# Mutations in a nanobody designed against an SCP2 sterol-binding domain

## The starting complex

The starting design is a 125-residue nanobody (VHH) modelled against the helices and neighboring loop of an SCP2 sterol-binding domain-containing protein from Alphaproteobacteria. All structures and outcomes here are computed predictions rather than measurements, and real binding may differ.

Target sequence: MPVDQLTDQVRQRVTYAGAFGGRIKLDLNGEGTILLDGASAPPQVSNDDADSDATVKMSMDTLRGLLDGTQDPTLAFMTGKIKVDGSMGYAMKLASLLEE

Starting nanobody sequence: QVQLVESGGGVVQPGRSLRLSCAASGSISSFNIIGWYRQAPGKQRELVASIVIRRDLTNYADSVKGRFTISRDNSKNTMYLQMNSLKPEDTAVYYCYALNAKYPFAPPEEREEYWGQGTQVTVSS

A model of the two together, with the target as the first chain:
């Protein structure tokens, strides 16, 4: 339920986004995953736990804060609330997509 | 090139207040994030309070919420930390801090971090 609600919000954020050519995975600290597949426009969003070019780890509360604007992504990264594995370039793309 | 200079630290009794100031040699409104860190003996440096400049969004460590207030005066290029209801566990060296980063998640080599020299705050009977 909570992962589904967050997934729907992420899907809405990328509705008008262009293809970005890779895959970005949100790992919600083991409580679920959200995969953004940028091969098409709009990017396809699922809960598949597939290989990705970047995996961005955070809590569900952190993701809610990113989506509603109460959590700054740079501050979250420097304080350890967000951890990135893989391509920093795709992780930055995720941050821009979630900020509106 | 930007310098940050703290003032206002000292020794106070529990329950009292202190106000820290941090003067910047340049415009504080040009940073992405400004704030205050503290480091107690034997502990890691922790972010206590911050302002995300673009959104004017404040954030506080759980241990200080409701007691500390961060603020700024852009015309004086100064930020402040009002510390109320001080406790012995607030004893630390407090550092003012500023950050410029070109993008979210910038690695340390792509961030411009600025630190003050630190000011001691001691809360004891």
């Amino acid at each position: 339920m909570p992962v589904d609600q967050l997934t729907d919000q992420v899907r809405q954020r990328v509705t008008y986004a262009g293809a970005f050519g890779g895959r970005i995975k949100l790992d919600l600290n083991g409580e679920g995953t959200i995969l953004l597949d940028g091969a098409s426009a709009p990017p396809q969003v699922s809960n598949d736990d597939a290989d990705s070019d970047a995996t961005v780890k955070m809590s569900m509360d952190t993701l809610r804060g990113l989506l509603d604007g109460t959590q700054d992504p740079t501050l979250a990264f420097m304080t350890g609330k967000i951890k990135v594995d893989g391509s920093m370039g795709y992780a930055m793309k995720l941050a821009s997509l979630l900020e509106e | 090139q930007v310098q940050l200079v703290e003032s206002g630290g000292g020794v106070v009794q529990p329950g009292r207040s202190l106000r820290l100031s941090c003067a910047a040699s340049g415009s504080i409104s040009s940073f992405n994030i400004i704030g205050w860190y503290r480091q107690a003996p034997g502990k890691q440096r922790e972010l206590v309070a911050s302002i995300v400049i673009r959104r004017d969004l404040t954030n506080y460590a759980d241990s200080v919420k409701g007691r500390f207030t961060i603020s700024r005066d852009n015309s004086k290029n100064t930020m402040y930390l009002q510390m109320n209801s001080l406790k012995p566990e607030d004893t630390a060296v407090y550092y003012c801090y500023a950050l410029n980063a070109k993008y979210p998640f910038a690695p340390p080599e792509e961030r411009e971090e600025y630190w003050g020299q630190g000011t001691q705050v001691t809360v004891s009977s």

Residues are numbered sequentially along each chain, not by an antibody scheme. In the nanobody's CDR3, F105 sits in a hydrophobic patch formed by target P73, F77, I82, V84, M88, A91 and A95. Beside it, P104 contacts target P73 and A95, Y103 lies against target M92, and Y97 and L99 meet target M78. In CDR1, I33 rests on target T74 and L75. In CDR2, V52, L57 and N59 contact target D72, T70 and L75, respectively, and R54 forms a salt bridge with target E99.

Each trial is compared with the reference, the best design up to that point. Mutated positions always belong to the nanobody.

## CDR2 and the hydrophobic patch

Trial 1 combines V to T at position 52, F to L at position 105 and R to L at position 111, and predicted binding is much weaker. In the reference, V52 of CDR2 rests against target D72, while in CDR3 F105 occupies the hydrophobic patch and R111 grazes target F77 and M78. The variant cannot be placed reliably, so its new contacts are unknown. Leucine may cover less of the patch than phenylalanine, but any of the three mutations could be responsible.

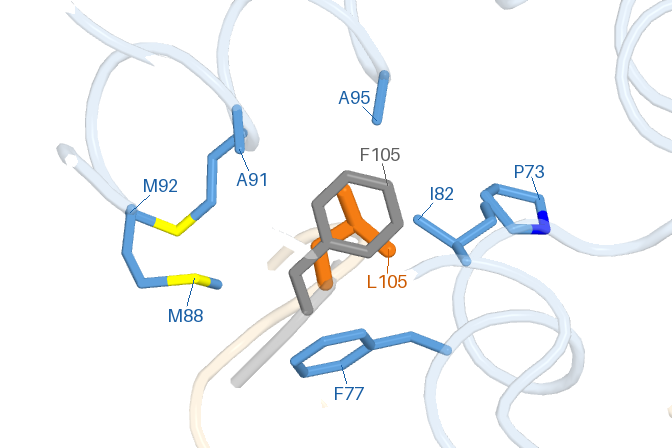
F to L at position 105 beside target P73, F77, I82 and M88, with the old side chain in gray, the new one in orange and target residues in blue. Here and below, any dashes link polar atoms that lie close in one sampled model; only those that persist from model to model count as bonds in the text.

Trial 2 changes L to N at position 57, and the variant underperforms in silico. This CDR2 leucine lies against T70 in the target's loop, whereas the asparagine variant has no dependable placement. A shorter, polar side chain plausibly gives up useful nonpolar contact with the threonine.

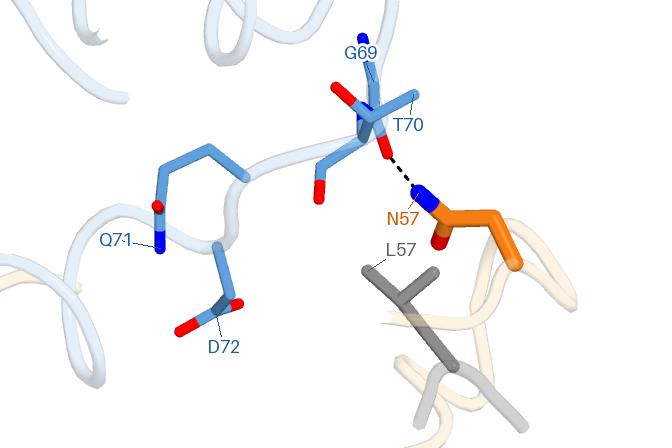
L to N at position 57, with target G69, T70, Q71 and D72.

In trial 3, R to Y at position 55 is predicted to diminish binding sharply. R55, also in CDR2, only brushes target G69 and E100, and the tyrosine variant's position is uncertain. Such light contacts do not explain so large a loss. One possibility is that a positive charge matters near the target's acidic D72, E99 and E100.

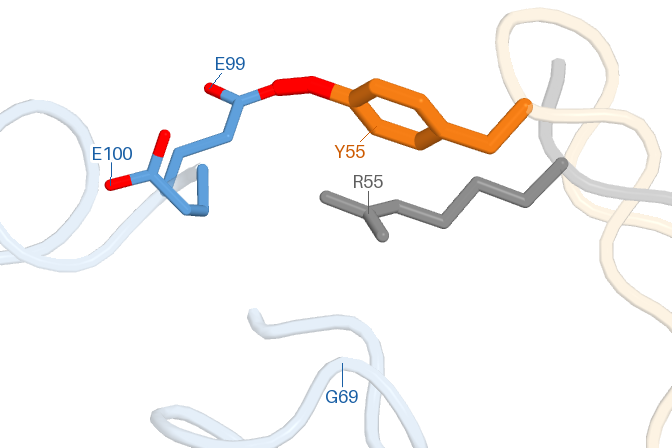
R to Y at position 55, with target G69, E99 and E100.

Trial 4 substitutes P to L at position 104, giving what is expected to be a weaker binder. The CDR3 proline contacts target P73 and A95, and no reliable arrangement emerges with leucine. Since both side chains are nonpolar, the branched shape of leucine may be a poor fit here.

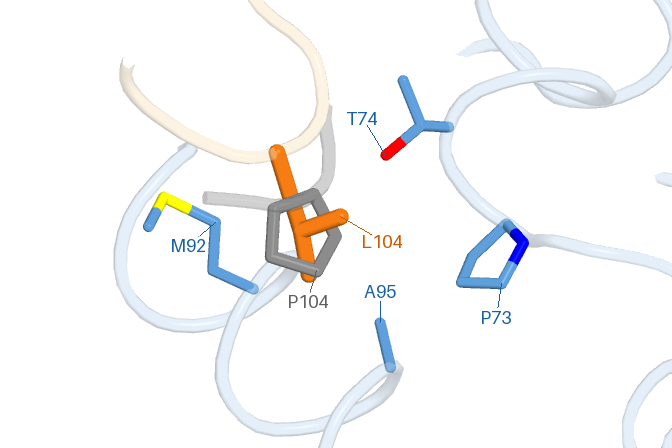
P to L at position 104, with target P73, T74, M92 and A95.

Trial 5 introduces L to Q at position 57, Y to A at position 97 and F to R at position 105, a set predicted to be very harmful. The original residues contact target T70, M78 and the hydrophobic patch, respectively; the variant's contacts cannot be assigned. Burying a charged arginine among nonpolar residues is usually costly, although this trial does not separate that effect from the other two.

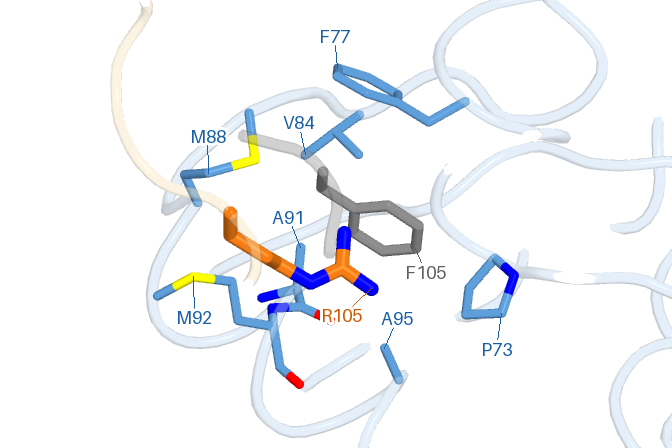
F to R at position 105 near target F77, V84, M88 and A91, with the variant laid onto the earlier design's pose.

## The surface around target L75 and M78

Trial 6 tests Y to W at position 97, which leaves predicted binding about the same. At the base of CDR3, tryptophan lies against target M78 as tyrosine does. Nanobody R111 also settles onto M78, while nanobody N59 loses contact with target L75. The larger ring appears to fit without offering a net advantage.

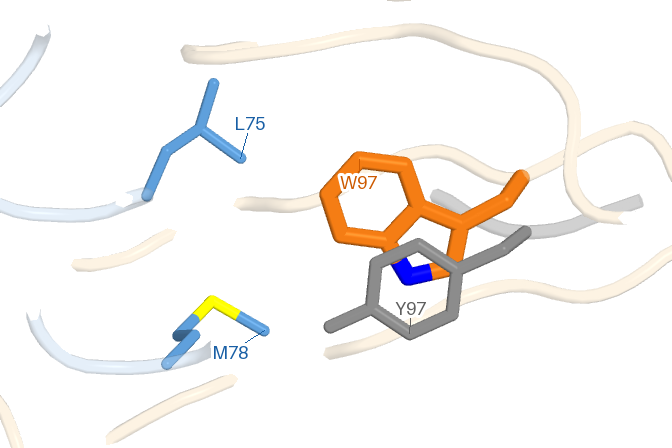
Y to W at position 97, with target L75 and M78.

In trial 7, Y to Q at position 97 is predicted to be harmless. Glutamine makes only glancing contact with target M78, and nanobody R111 again moves against that methionine, perhaps compensating. An aromatic ring therefore seems dispensable at position 97. Neither substitution is kept.

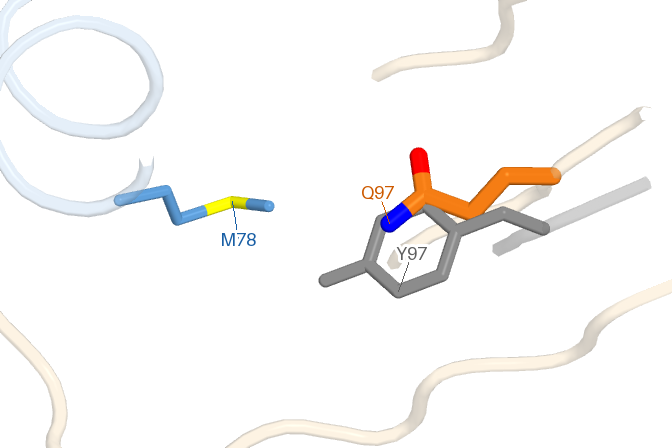
Y to Q at position 97, with target M78.

Trial 8 makes the mutation I to Y at position 33, and the result is expected to be a far weaker binder. The CDR1 isoleucine fits against T74 and L75 on a target helix. With tyrosine, the complex is not modelled with any certainty. The long, rigid ring may be too bulky for a site that accommodates a compact aliphatic side chain.

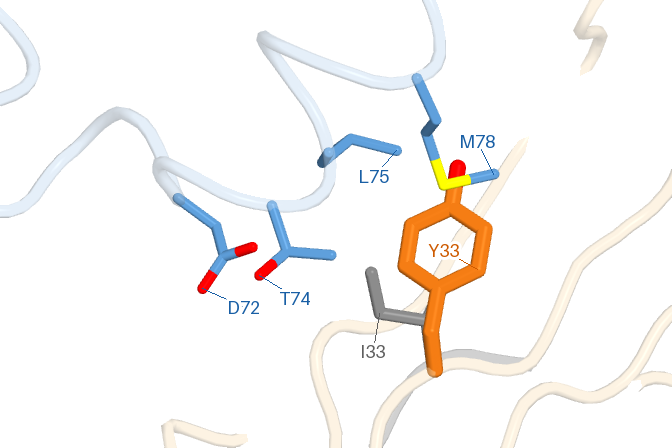
I to Y at position 33 near target D72, T74, L75 and M78, with the variant laid onto the earlier design's pose.

## The middle of CDR3

Trial 9 joins Y to W at position 103, F to V at position 105 and A to F at position 106, and predicted binding is weaker. In the reference, Y103 contacts target M92, F105 fills the patch and A106 just reaches target F77. The variant has no well-defined placement. Shrinking the central side chain while enlarging those around it could spoil the fit, but the individual effects are unresolved.

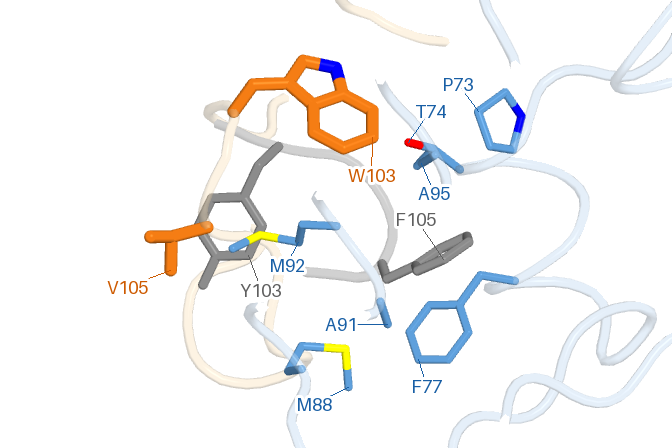
F to V at position 105 and Y to W at position 103 near target P73, F77, M88 and M92, with the variant laid onto the earlier design's pose.

Trial 10 changes only F to I at position 105, with little effect on predicted binding. Isoleucine retains contact with target P73, F77, I82 and A95 but not with V84, M88 or A91. Meanwhile, the backbone of nanobody P104 gains hydrogen bonding to target T74, which may offset the reduced packing. The patch thus appears to accept a sizeable aliphatic residue, which also cautions against blaming leucine alone for trial 1. The starting design remains the reference.

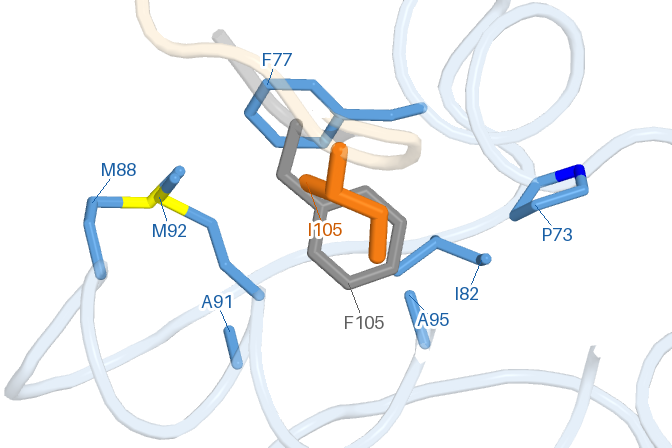
F to I at position 105, with target P73, F77, I82, M88, A91 and A95.

Trial 11 brings A to V at position 101, and this variant outperforms the reference in silico. The alanine has no persistent contact with the target, while valine lightly touches target T74. That contact alone hardly explains the gain; the β-branched residue might also steady CDR3. The variant becomes the reference.

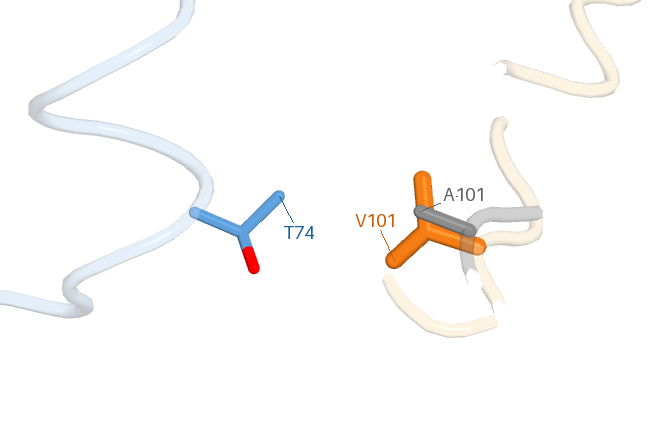
A to V at position 101, with target T74.

In trial 12, P to M at position 104 is predicted to boost binding. Methionine keeps proline's contacts with target P73 and A95, extends to target M92 and makes a backbone hydrogen bond to target T74. Elsewhere, nanobody R54 gains a salt bridge with target D72 and nanobody L57 meets target Q71, while nanobody L99 loosens from target M78. A flexible, unbranched chain may follow this surface better than the leucine of trial 4, although that trial also lacked V101. M104 is carried forward with V101.

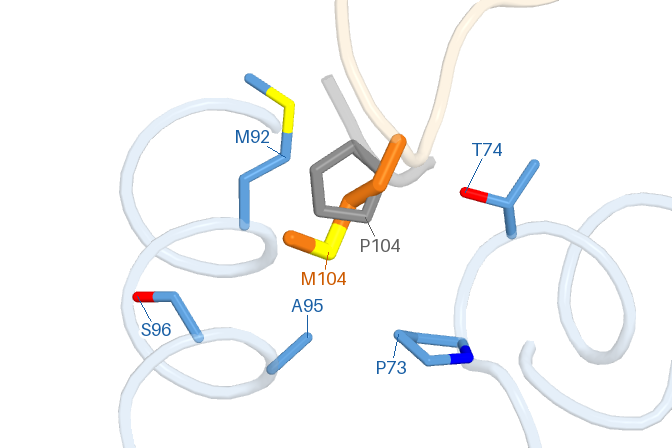
P to M at position 104, with target P73, T74, M92, A95 and S96.

## CDR2 at the acidic edge and the base of CDR3

Trial 13 combines R to Y at position 54, Y to L at position 97 and L to M at position 99, and it underperforms badly in silico. In the reference, R54 forms salt bridges with target D72 and E99, Y97 rests on target M78, and L99 skims target T74 and M78. No trustworthy arrangement is found for the variant. Losing the charge pairs is a plausible cause, particularly as position 97 tolerates other substitutions, but the mutations are not tested separately.

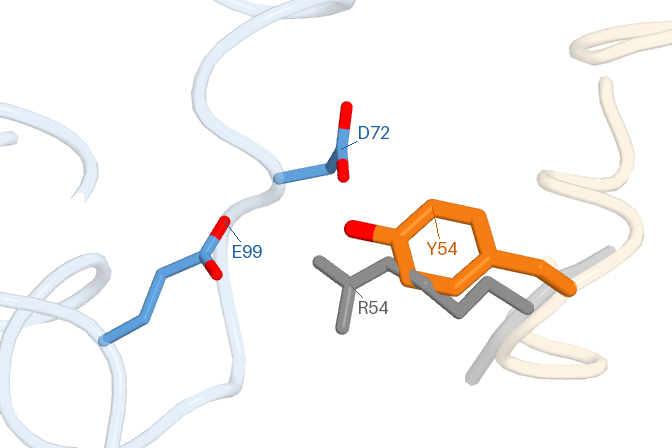
R to Y at position 54, with target D72 and E99.

Trial 14 combines V to S at position 52, R to K at position 55 and L to V at position 99, and predicted binding is stronger. V52 contacts target D72 and L75, whereas serine gives up L75 and adds a hydrogen bond to D72. R55 by now forms a salt bridge with target E99; lysine preserves it and also lies against D72. Valine at position 99 sits more firmly on target M78 than leucine does. Nanobody R54 loses its bridge to D72, and nanobody L57 its contact with target Q71. A hydroxyl and a positive charge suit these acidic residues, though no single mutation can be credited. All three enter the reference.

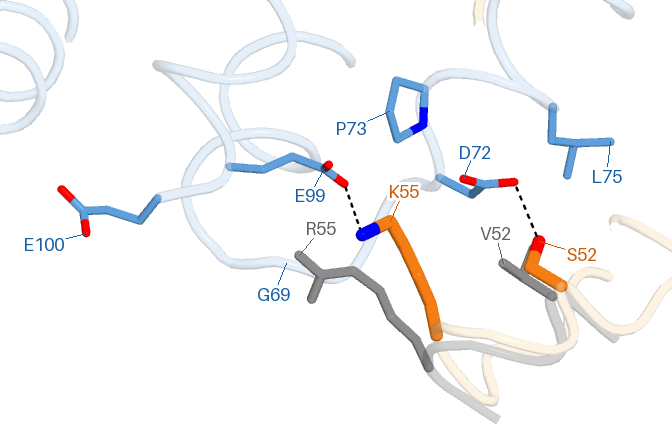
R to K at position 55 and V to S at position 52, with target D72, L75, E99 and E100.

## The CDR3 flank and CDR1

In trial 15, P to E at position 108 is predicted to be neither helpful nor harmful. Neither side chain makes lasting contact with the target from this part of CDR3, so the new charge presumably finds no partner. The reference is unchanged.

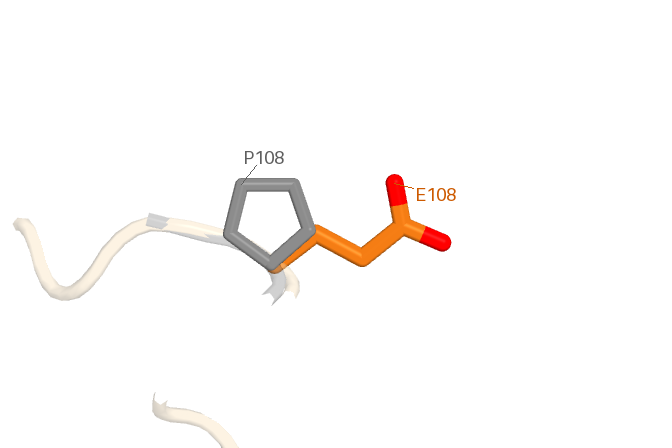
P to E at position 108, with no target residue close enough to be drawn.

Trial 16 tests E to Y at position 112, and the variant performs much like the reference in silico. Glutamate and tyrosine both stay clear of the target at this CDR3 position, which probably leaves the ring nothing to engage. The mutation is not kept.

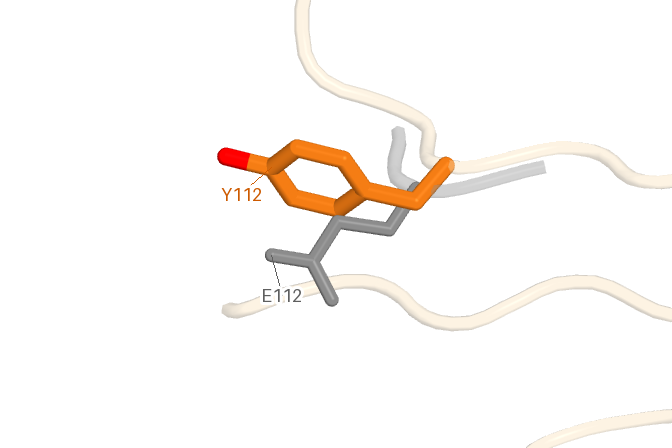
E to Y at position 112, with no target residue close enough to be drawn.

Trial 17 groups N to S at position 32, P to E at position 108 and E to Y at position 112, and predicted binding is essentially unchanged. Like the two CDR3 positions, position 32 in CDR1 has no sustained target contact before or after. Nanobody R54 regains its bridge to target D72 and nanobody L57 its contact with target Q71, without a net benefit. The reference stands.

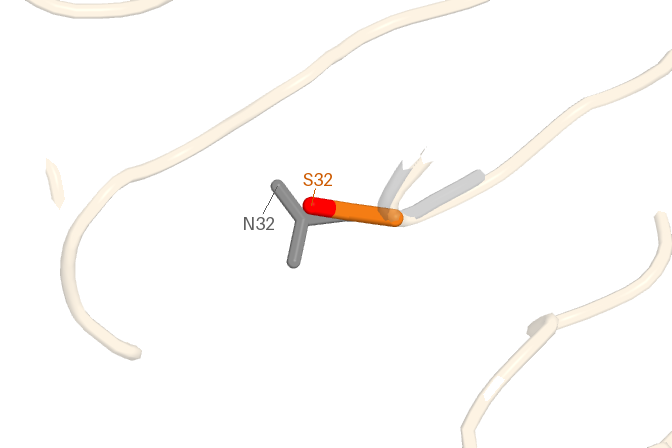
N to S at position 32, with no target residue close enough to be drawn.

## The resulting interface

The best design is that of trial 14, which differs from the start by S52, K55, V99, V101 and M104. It is expected to be a much stronger binder than the starting design, although its interface is modelled with only moderate confidence.

Final nanobody sequence: QVQLVESGGGVVQPGRSLRLSCAASGSISSFNIIGWYRQAPGKQRELVASISIRKDLTNYADSVKGRFTISRDNSKNTMYLQMNSLKPEDTAVYYCYAVNVKYMFAPPEEREEYWGQGTQVTVSS

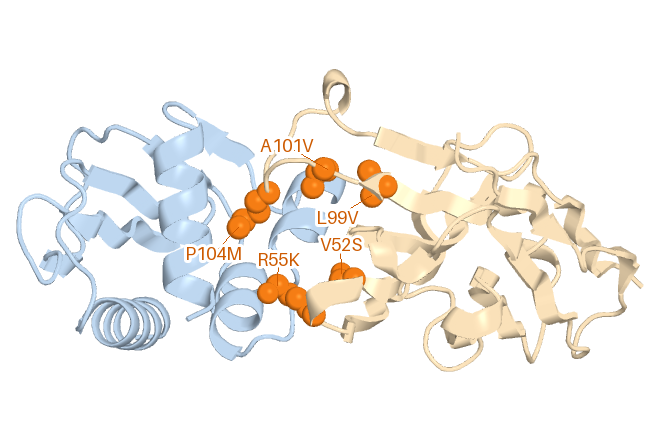
The whole final complex, with the target in pale blue, the nanobody in pale orange and side chains that differ from the start as orange spheres.

The predictions favor a hydrophobic CDR3 core on this target. Position 105 suits phenylalanine, or isoleucine, in the patch around target F77 and I82. Methionine at position 104 spans target P73, M92 and A95, with Y103 alongside on M92 and valine preferred to alanine at position 101. Nanobody I33, Y97, V99 and R111 cover target M78, and I33 also reaches target T74 and L75. Position 97 is permissive, while position 33 appears to need a compact side chain.

In CDR2, the predictions favor a nonpolar residue at position 57 against target T70 and a positive charge at position 55 near target E99. The best design also offers target D72 a small hydrogen-bond donor at position 52. They argue against tyrosine at position 33 or 55, asparagine at position 57 and leucine at position 104. Placing a charge in the hydrophobic patch or removing the one at position 54 also looks risky, though that evidence comes only from combined mutations. The substitutions tried at positions 32, 108 and 112 offer no predicted gain.